The target was the BAR domain of zebrafish sorting nexin-30.

Target sequence: KLRGRPVEFAAMGEYLDMFTQKLGTIDRIAQRIIKEQTEFLMELREYGPVYSSWSSFEEDLHEPLEGVSGCVSNCSSALEELTEDMSEDFLPVLREYVLYIESMKNVLKKRDQVQAEYETKLEAVVFREDKKTPMPTDVEKCQDRVECFNADLKADWDRWQNNKRQDFRQLLTGMADKNIQYYEKCLAAWESLIPLLQDKQDAKGE

Starting minibinder: MPTFREALEALERDPDPRLSAREQFQALADAGGDSFFRELFGDPELRERVRRVLRRAWRQERAA

All structures here were modeled, and every effect on binding is a prediction drawn from them, not a measurement.

## Variant 1: D34E/L40V

D34E/L40V was predicted to boost binding over the starting design. In a binder loop, D34 had formed a salt bridge with target K110, whereas the longer glutamate paired with target R145. On helix 3, the smaller V40 still lay against target Y100, and binder F36 joined it there. Either the new pairing or the altered packing could have been responsible. This variant became the baseline.

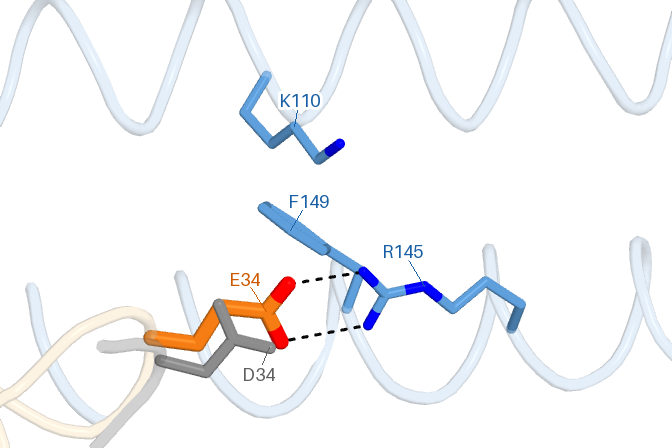
D34E, with the old side chain in gray, the new one in orange, and target K110, R145 and F149 in blue. Here and below, any dashes link polar atoms that lie close in one sampled model; a bond that most other predictions lack is treated as absent in the text.

## Variant 2: A29T/F41Y

With A29T/F41Y, predicted binding was weaker. Position 29 on helix 2 only grazed target S103 with either side chain. On helix 3, Y41 added contact with target R159 and a hydrogen bond to W160, but lost the backbone hydrogen bond to N163. Binder F37 also lost contact with target W160, so accommodating the hydroxyl may have disturbed nearby packing. Neither change was kept.

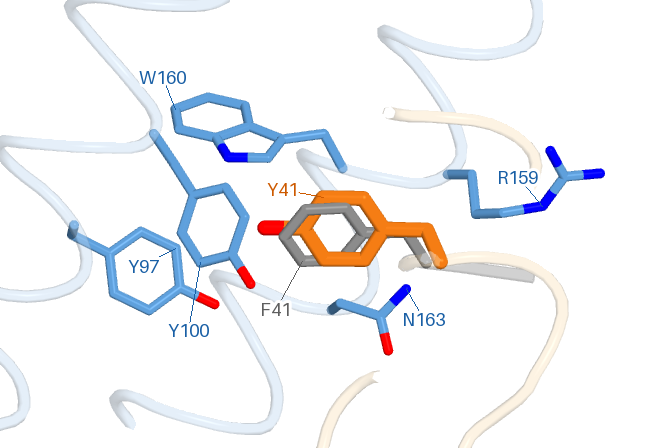
F41Y beside target Y97, Y100, R159, W160 and N163.

## Variant 3: A10F/A29V/E39Q

A10F/A29V/E39Q scored slightly above the baseline. Binder positions 10 and 39 had no lasting contact with the target before or after, and V29 merely brushed target S103, as alanine had. The contacts did not explain the small gain. All three changes were carried forward.

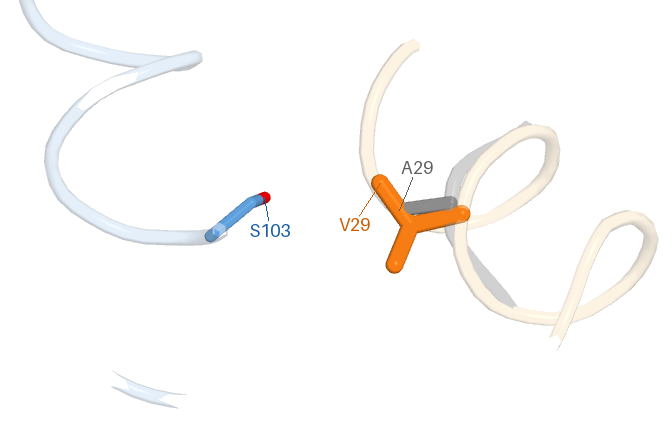
A29V near target S103.

## Variant 4: E34D/V40L

The double reversion E34D/V40L was expected to hurt binding. The shorter D34 returned from target R145 to K110. L40 still touched target Y100, but binder F36 and F37 no longer did, and F37 also left target W160. Much as in variant 1, this suggested that valine left more room for its aromatic neighbors, although the loop change could equally have mattered. E34 and V40 stayed.

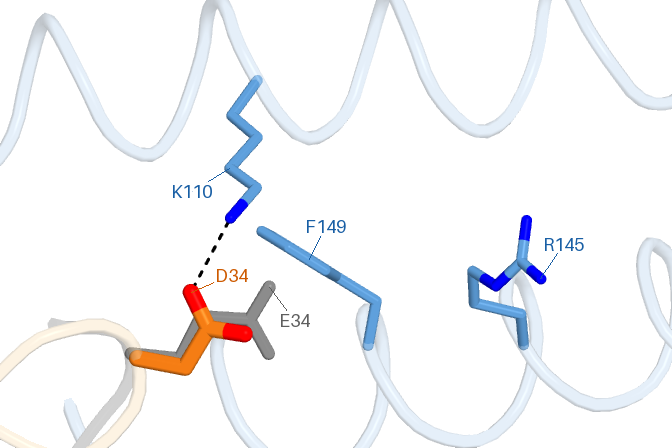
E34D with target K110, R145 and F149.

## Variant 5: R22L/F25M/V50W

R22L/F25M/V50W was predicted to be strongly deleterious. On helix 2, L22 preserved contact with target L99 but, being uncharged, lost the salt bridge to E102. M25 met target L99 and Y100 as phenylalanine had. On helix 4, the bulky W50 hardly reached the target, and nearby binder R47 let go of target N163. The lost polar contacts were plausible causes, but no change was isolated. The baseline stood.

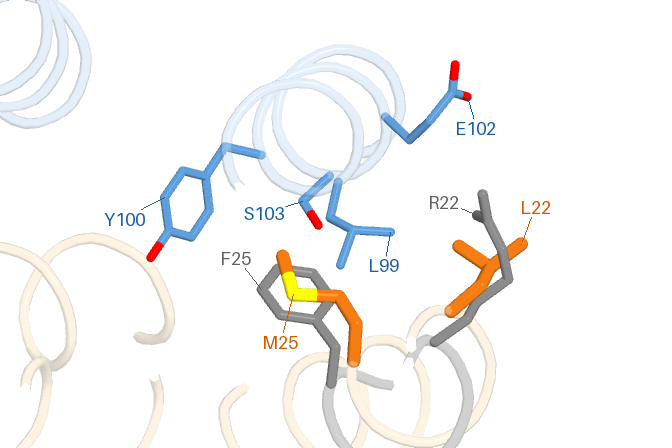
F25M and R22L beside target L99, Y100, E102 and S103.

## Variant 6: R47K/R55K/Q60V

Predicted binding was slightly stronger with R47K/R55K/Q60V, all on helix 4. K47 retained arginine's hydrogen bond to target N163 and salt bridge to D167. Where R55 had only skimmed the surface, K55 paired with target D89, hydrogen-bonded to the E88 backbone and rested on P92. Position 60 stayed out of the interface. Lysine's closer fit to this acidic patch may have supplied the gain, and the variant became the baseline.

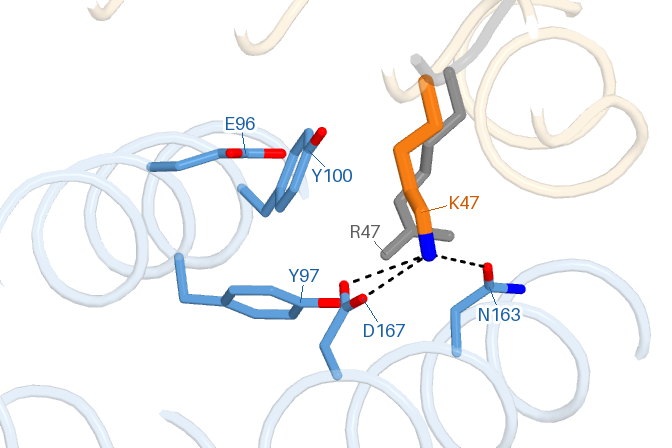
R47K with target E96, Y97, Y100, N163 and D167.

## Variant 7: V29A/E34D/K47R

V29A/E34D/K47R scored slightly below the baseline. A29 remained marginal to the interface, and R47 kept the polar links to target N163 and D167. D34 again exchanged target R145 for K110. Alongside variants 1 and 4, this pointed to a preference for glutamate's longer reach, though position 34 was never changed alone. The reversions were dropped.

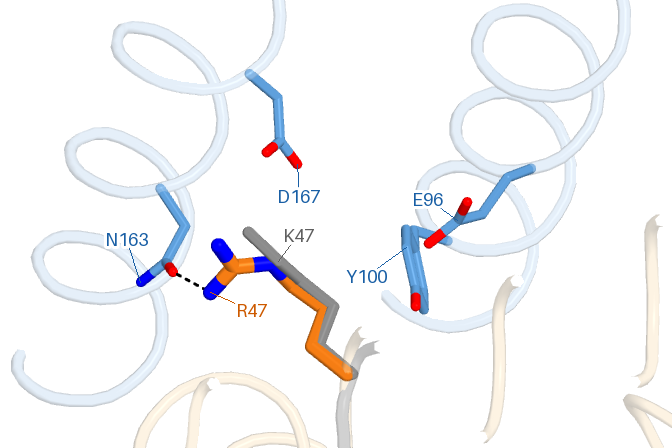
K47R with target E96, Y100, N163 and D167.

## Variant 8: F41E/L54V

F41E/L54V was predicted to be roughly neutral. E41 gave up the ring's contact with target Y100, but stayed against R159 and W160 and gained further hydrogen bonding to N163. V54 touched target E96 and L99, like leucine. Meanwhile, binder R38 moved from target R159 into salt bridges with D152 and D156. These polar gains may have offset the lost aromatic packing. The baseline was retained.

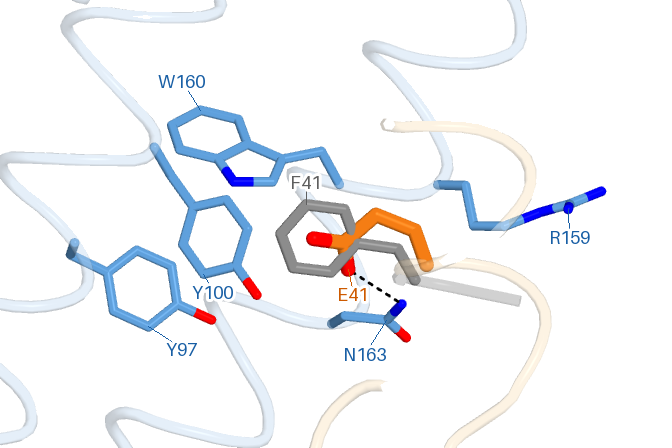
F41E among target Y97, Y100, R159, W160 and N163.

## Variant 9: F37Y/W58E/R59K

F37Y/W58E/R59K was predicted to diminish binding. Y37 made new hydrogen bonds to target S103 and the backbone of Y100 and M104, while K59 preserved the salt bridge to target E88. W58 had spread across target P92, R95, E96 and L99, but E58 engaged only the oppositely charged R95. Polar groups pay a price for leaving water, and their new bonds probably did not make up for that and the lost packing. The changes were discarded.

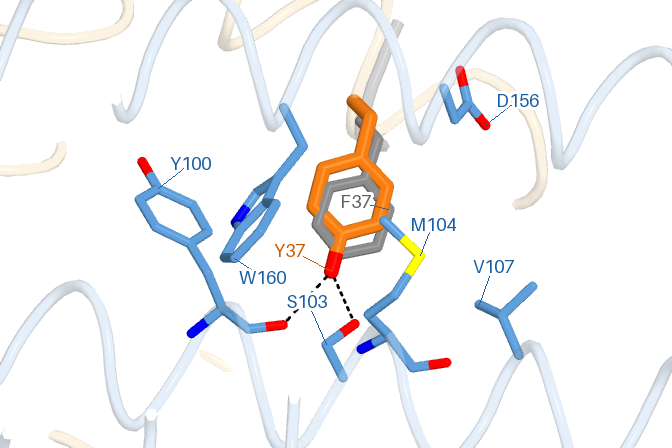
F37Y among target Y100, S103, M104, V107, D156 and W160.

## Variant 10: R38W/F41L/R51K

Predicted binding was far weaker for R38W/F41L/R51K. W38 lay against target R159 without arginine's repelling charge, but L41 lost contact with target Y100 and the backbone hydrogen bond to N163. Although still positive, K51 did not reproduce R51's salt bridges to target E96 and D167. Arginine's broad guanidinium group may have been needed to span those carboxylates. The baseline was unchanged.

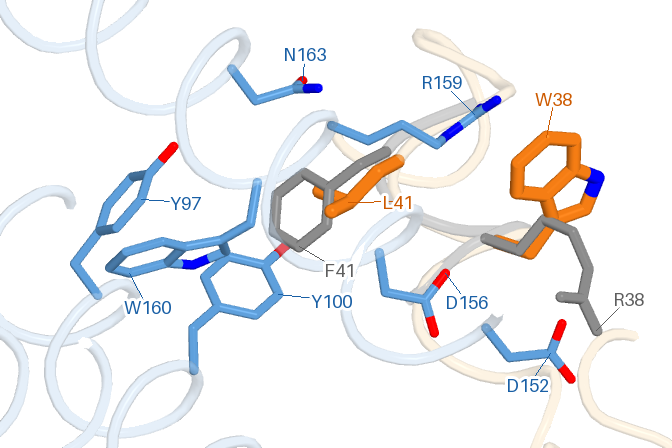
F41L and R38W with target Y97, Y100, D152, D156, R159, W160 and N163.

## Variant 11: R38K/R51E

R38K/R51E was expected to hurt binding. K38 left target R159 and made a backbone hydrogen bond with D156, a seemingly harmless exchange. E51, however, lost the salt bridges to target E96 and D167 and placed a negative charge beside E96. The charge reversal was the likelier cause, and neither change was adopted.

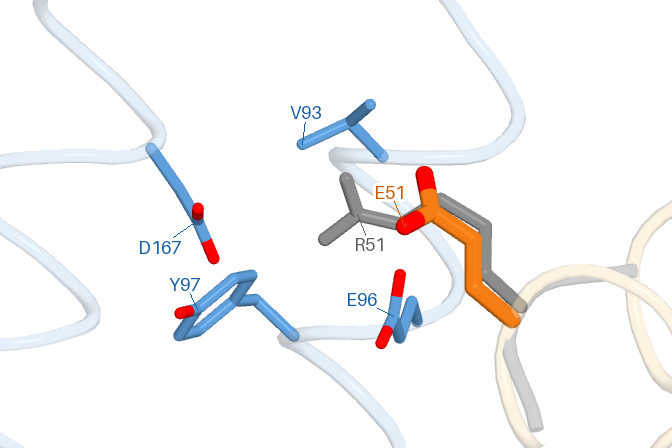
R51E beside target V93, E96, Y97 and D167.

## Variant 12: F25W/F41K/R59Y

F25W/F41K/R59Y scored below the baseline. W25 added a hydrogen bond to target S103, and K41 kept phenylalanine's packing partners while bonding to target Y97 and D167. Against these gains, Y59 made no stable contact, binder positions 59 and 62 lost their salt bridges to target E88, and binder F36 left target Y100. Loosening the end of helix 4 may have outweighed the new bonds. The variant was set aside.

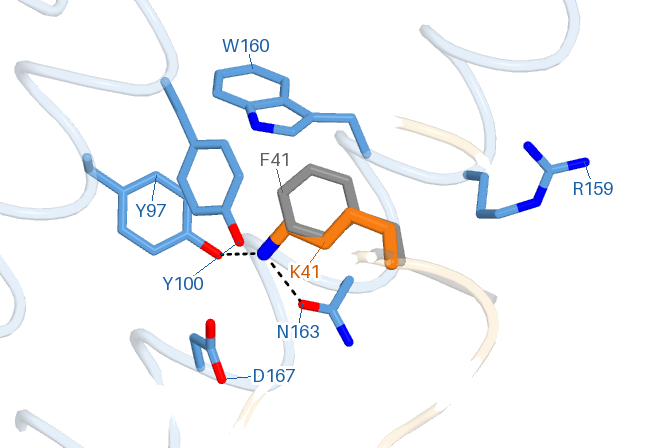
F41K with target Y97, Y100, R159, W160, N163 and D167.

## Variant 13: F10L/F37P/W58F

F10L/F37P/W58F left predicted binding about the same. Position 10 remained outside the interface. P37 kept contact with target D156 but lost Y100, S103, M104 and W160, and the smaller F58 covered only target P92 and R95. New packing of binder F25, E34 and R38 against target S103, F149 and D152, respectively, may have compensated, though the contacts did not fully explain such tolerance. The baseline was kept.

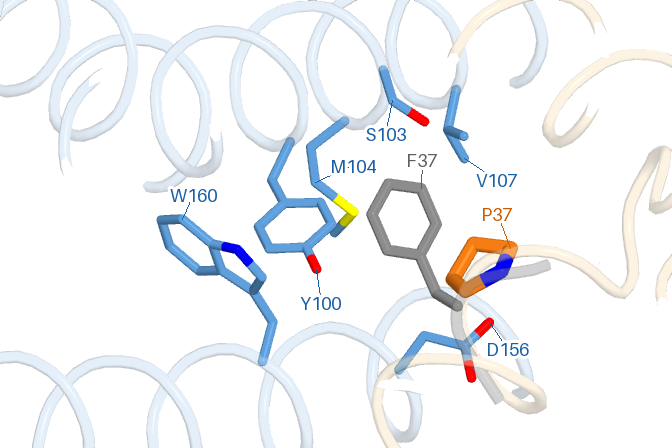
F37P with target Y100, S103, M104, V107, D156 and W160.

## Variant 14: F41V/R51Y

F41V/R51Y was predicted to be deleterious. The short V41 no longer reached target Y100, and binder F37 lost that contact too. Y51 lay across target P92, V93 and E96 but had no charge to pair with E96 or D167. As in variants 10 and 11, the loss of these salt bridges was a likely contributor. Neither change was carried forward.

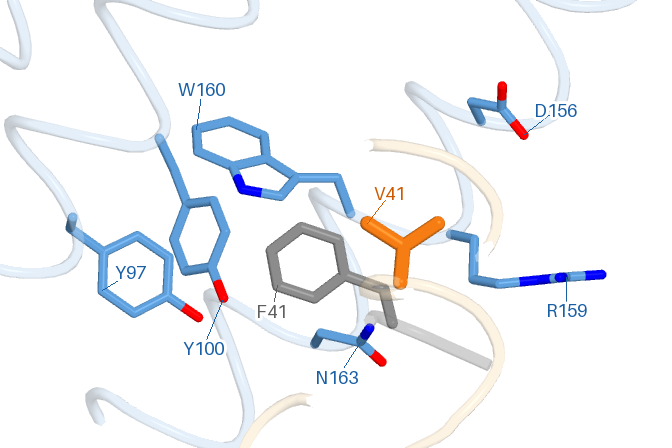
F41V among target Y97, Y100, D156, R159, W160 and N163.

## Variant 15: V29A/V60Q

V29A/V60Q scored about level with the baseline, which stayed in place. Position 29 still only grazed target S103, and position 60 had no persistent partner. This suggested that the two valines had contributed little to the gains in variants 3 and 6.

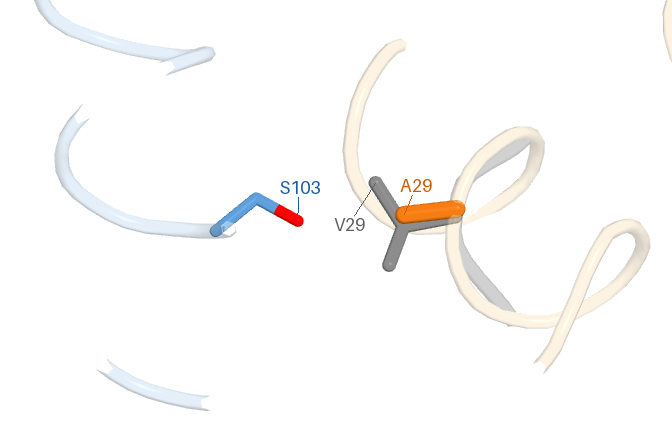
V29A near target S103.

## The final design

The best design was variant 6, which carried A10F/A29V/D34E/E39Q/L40V/R47K/R55K/Q60V. It scored far above the starting design, and its interface was modeled with confidence.

Final sequence: MPTFREALEFLERDPDPRLSAREQFQALVDAGGESFFRQVFGDPELKERVRRVLKRAWRVERAA

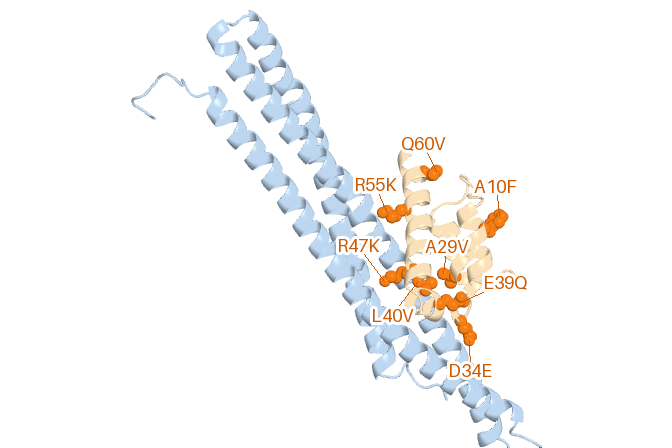
The final complex, with the target in pale blue, the binder in pale orange, and side chains that differ from the start as orange spheres.

The predictions favored positive side chains facing the target's acidic residues: binder R51 with E96 and D167, K47 with D167, K55 with D89, R59 and R62 with E88, and R22 with E102. In the binder loop, they favored glutamate at 34, reaching target R145.

The nonpolar surface around target P92, L99, Y100 and W160 was covered by binder F25, F36, F37, F41, L54 and W58, with a small valine at 40. This packing allowed some latitude, since variants containing E41 and V54, or P37 and F58, were predicted to be neutral.

Because changes always came in groups, these preferences remained inferences. The predictions argued most consistently against replacing R51, even with lysine. They also disfavored variants that removed the charge at binder position 22 or 59, or exchanged the aromatic ring at 58 for an acid, even when new hydrogen bonds formed elsewhere.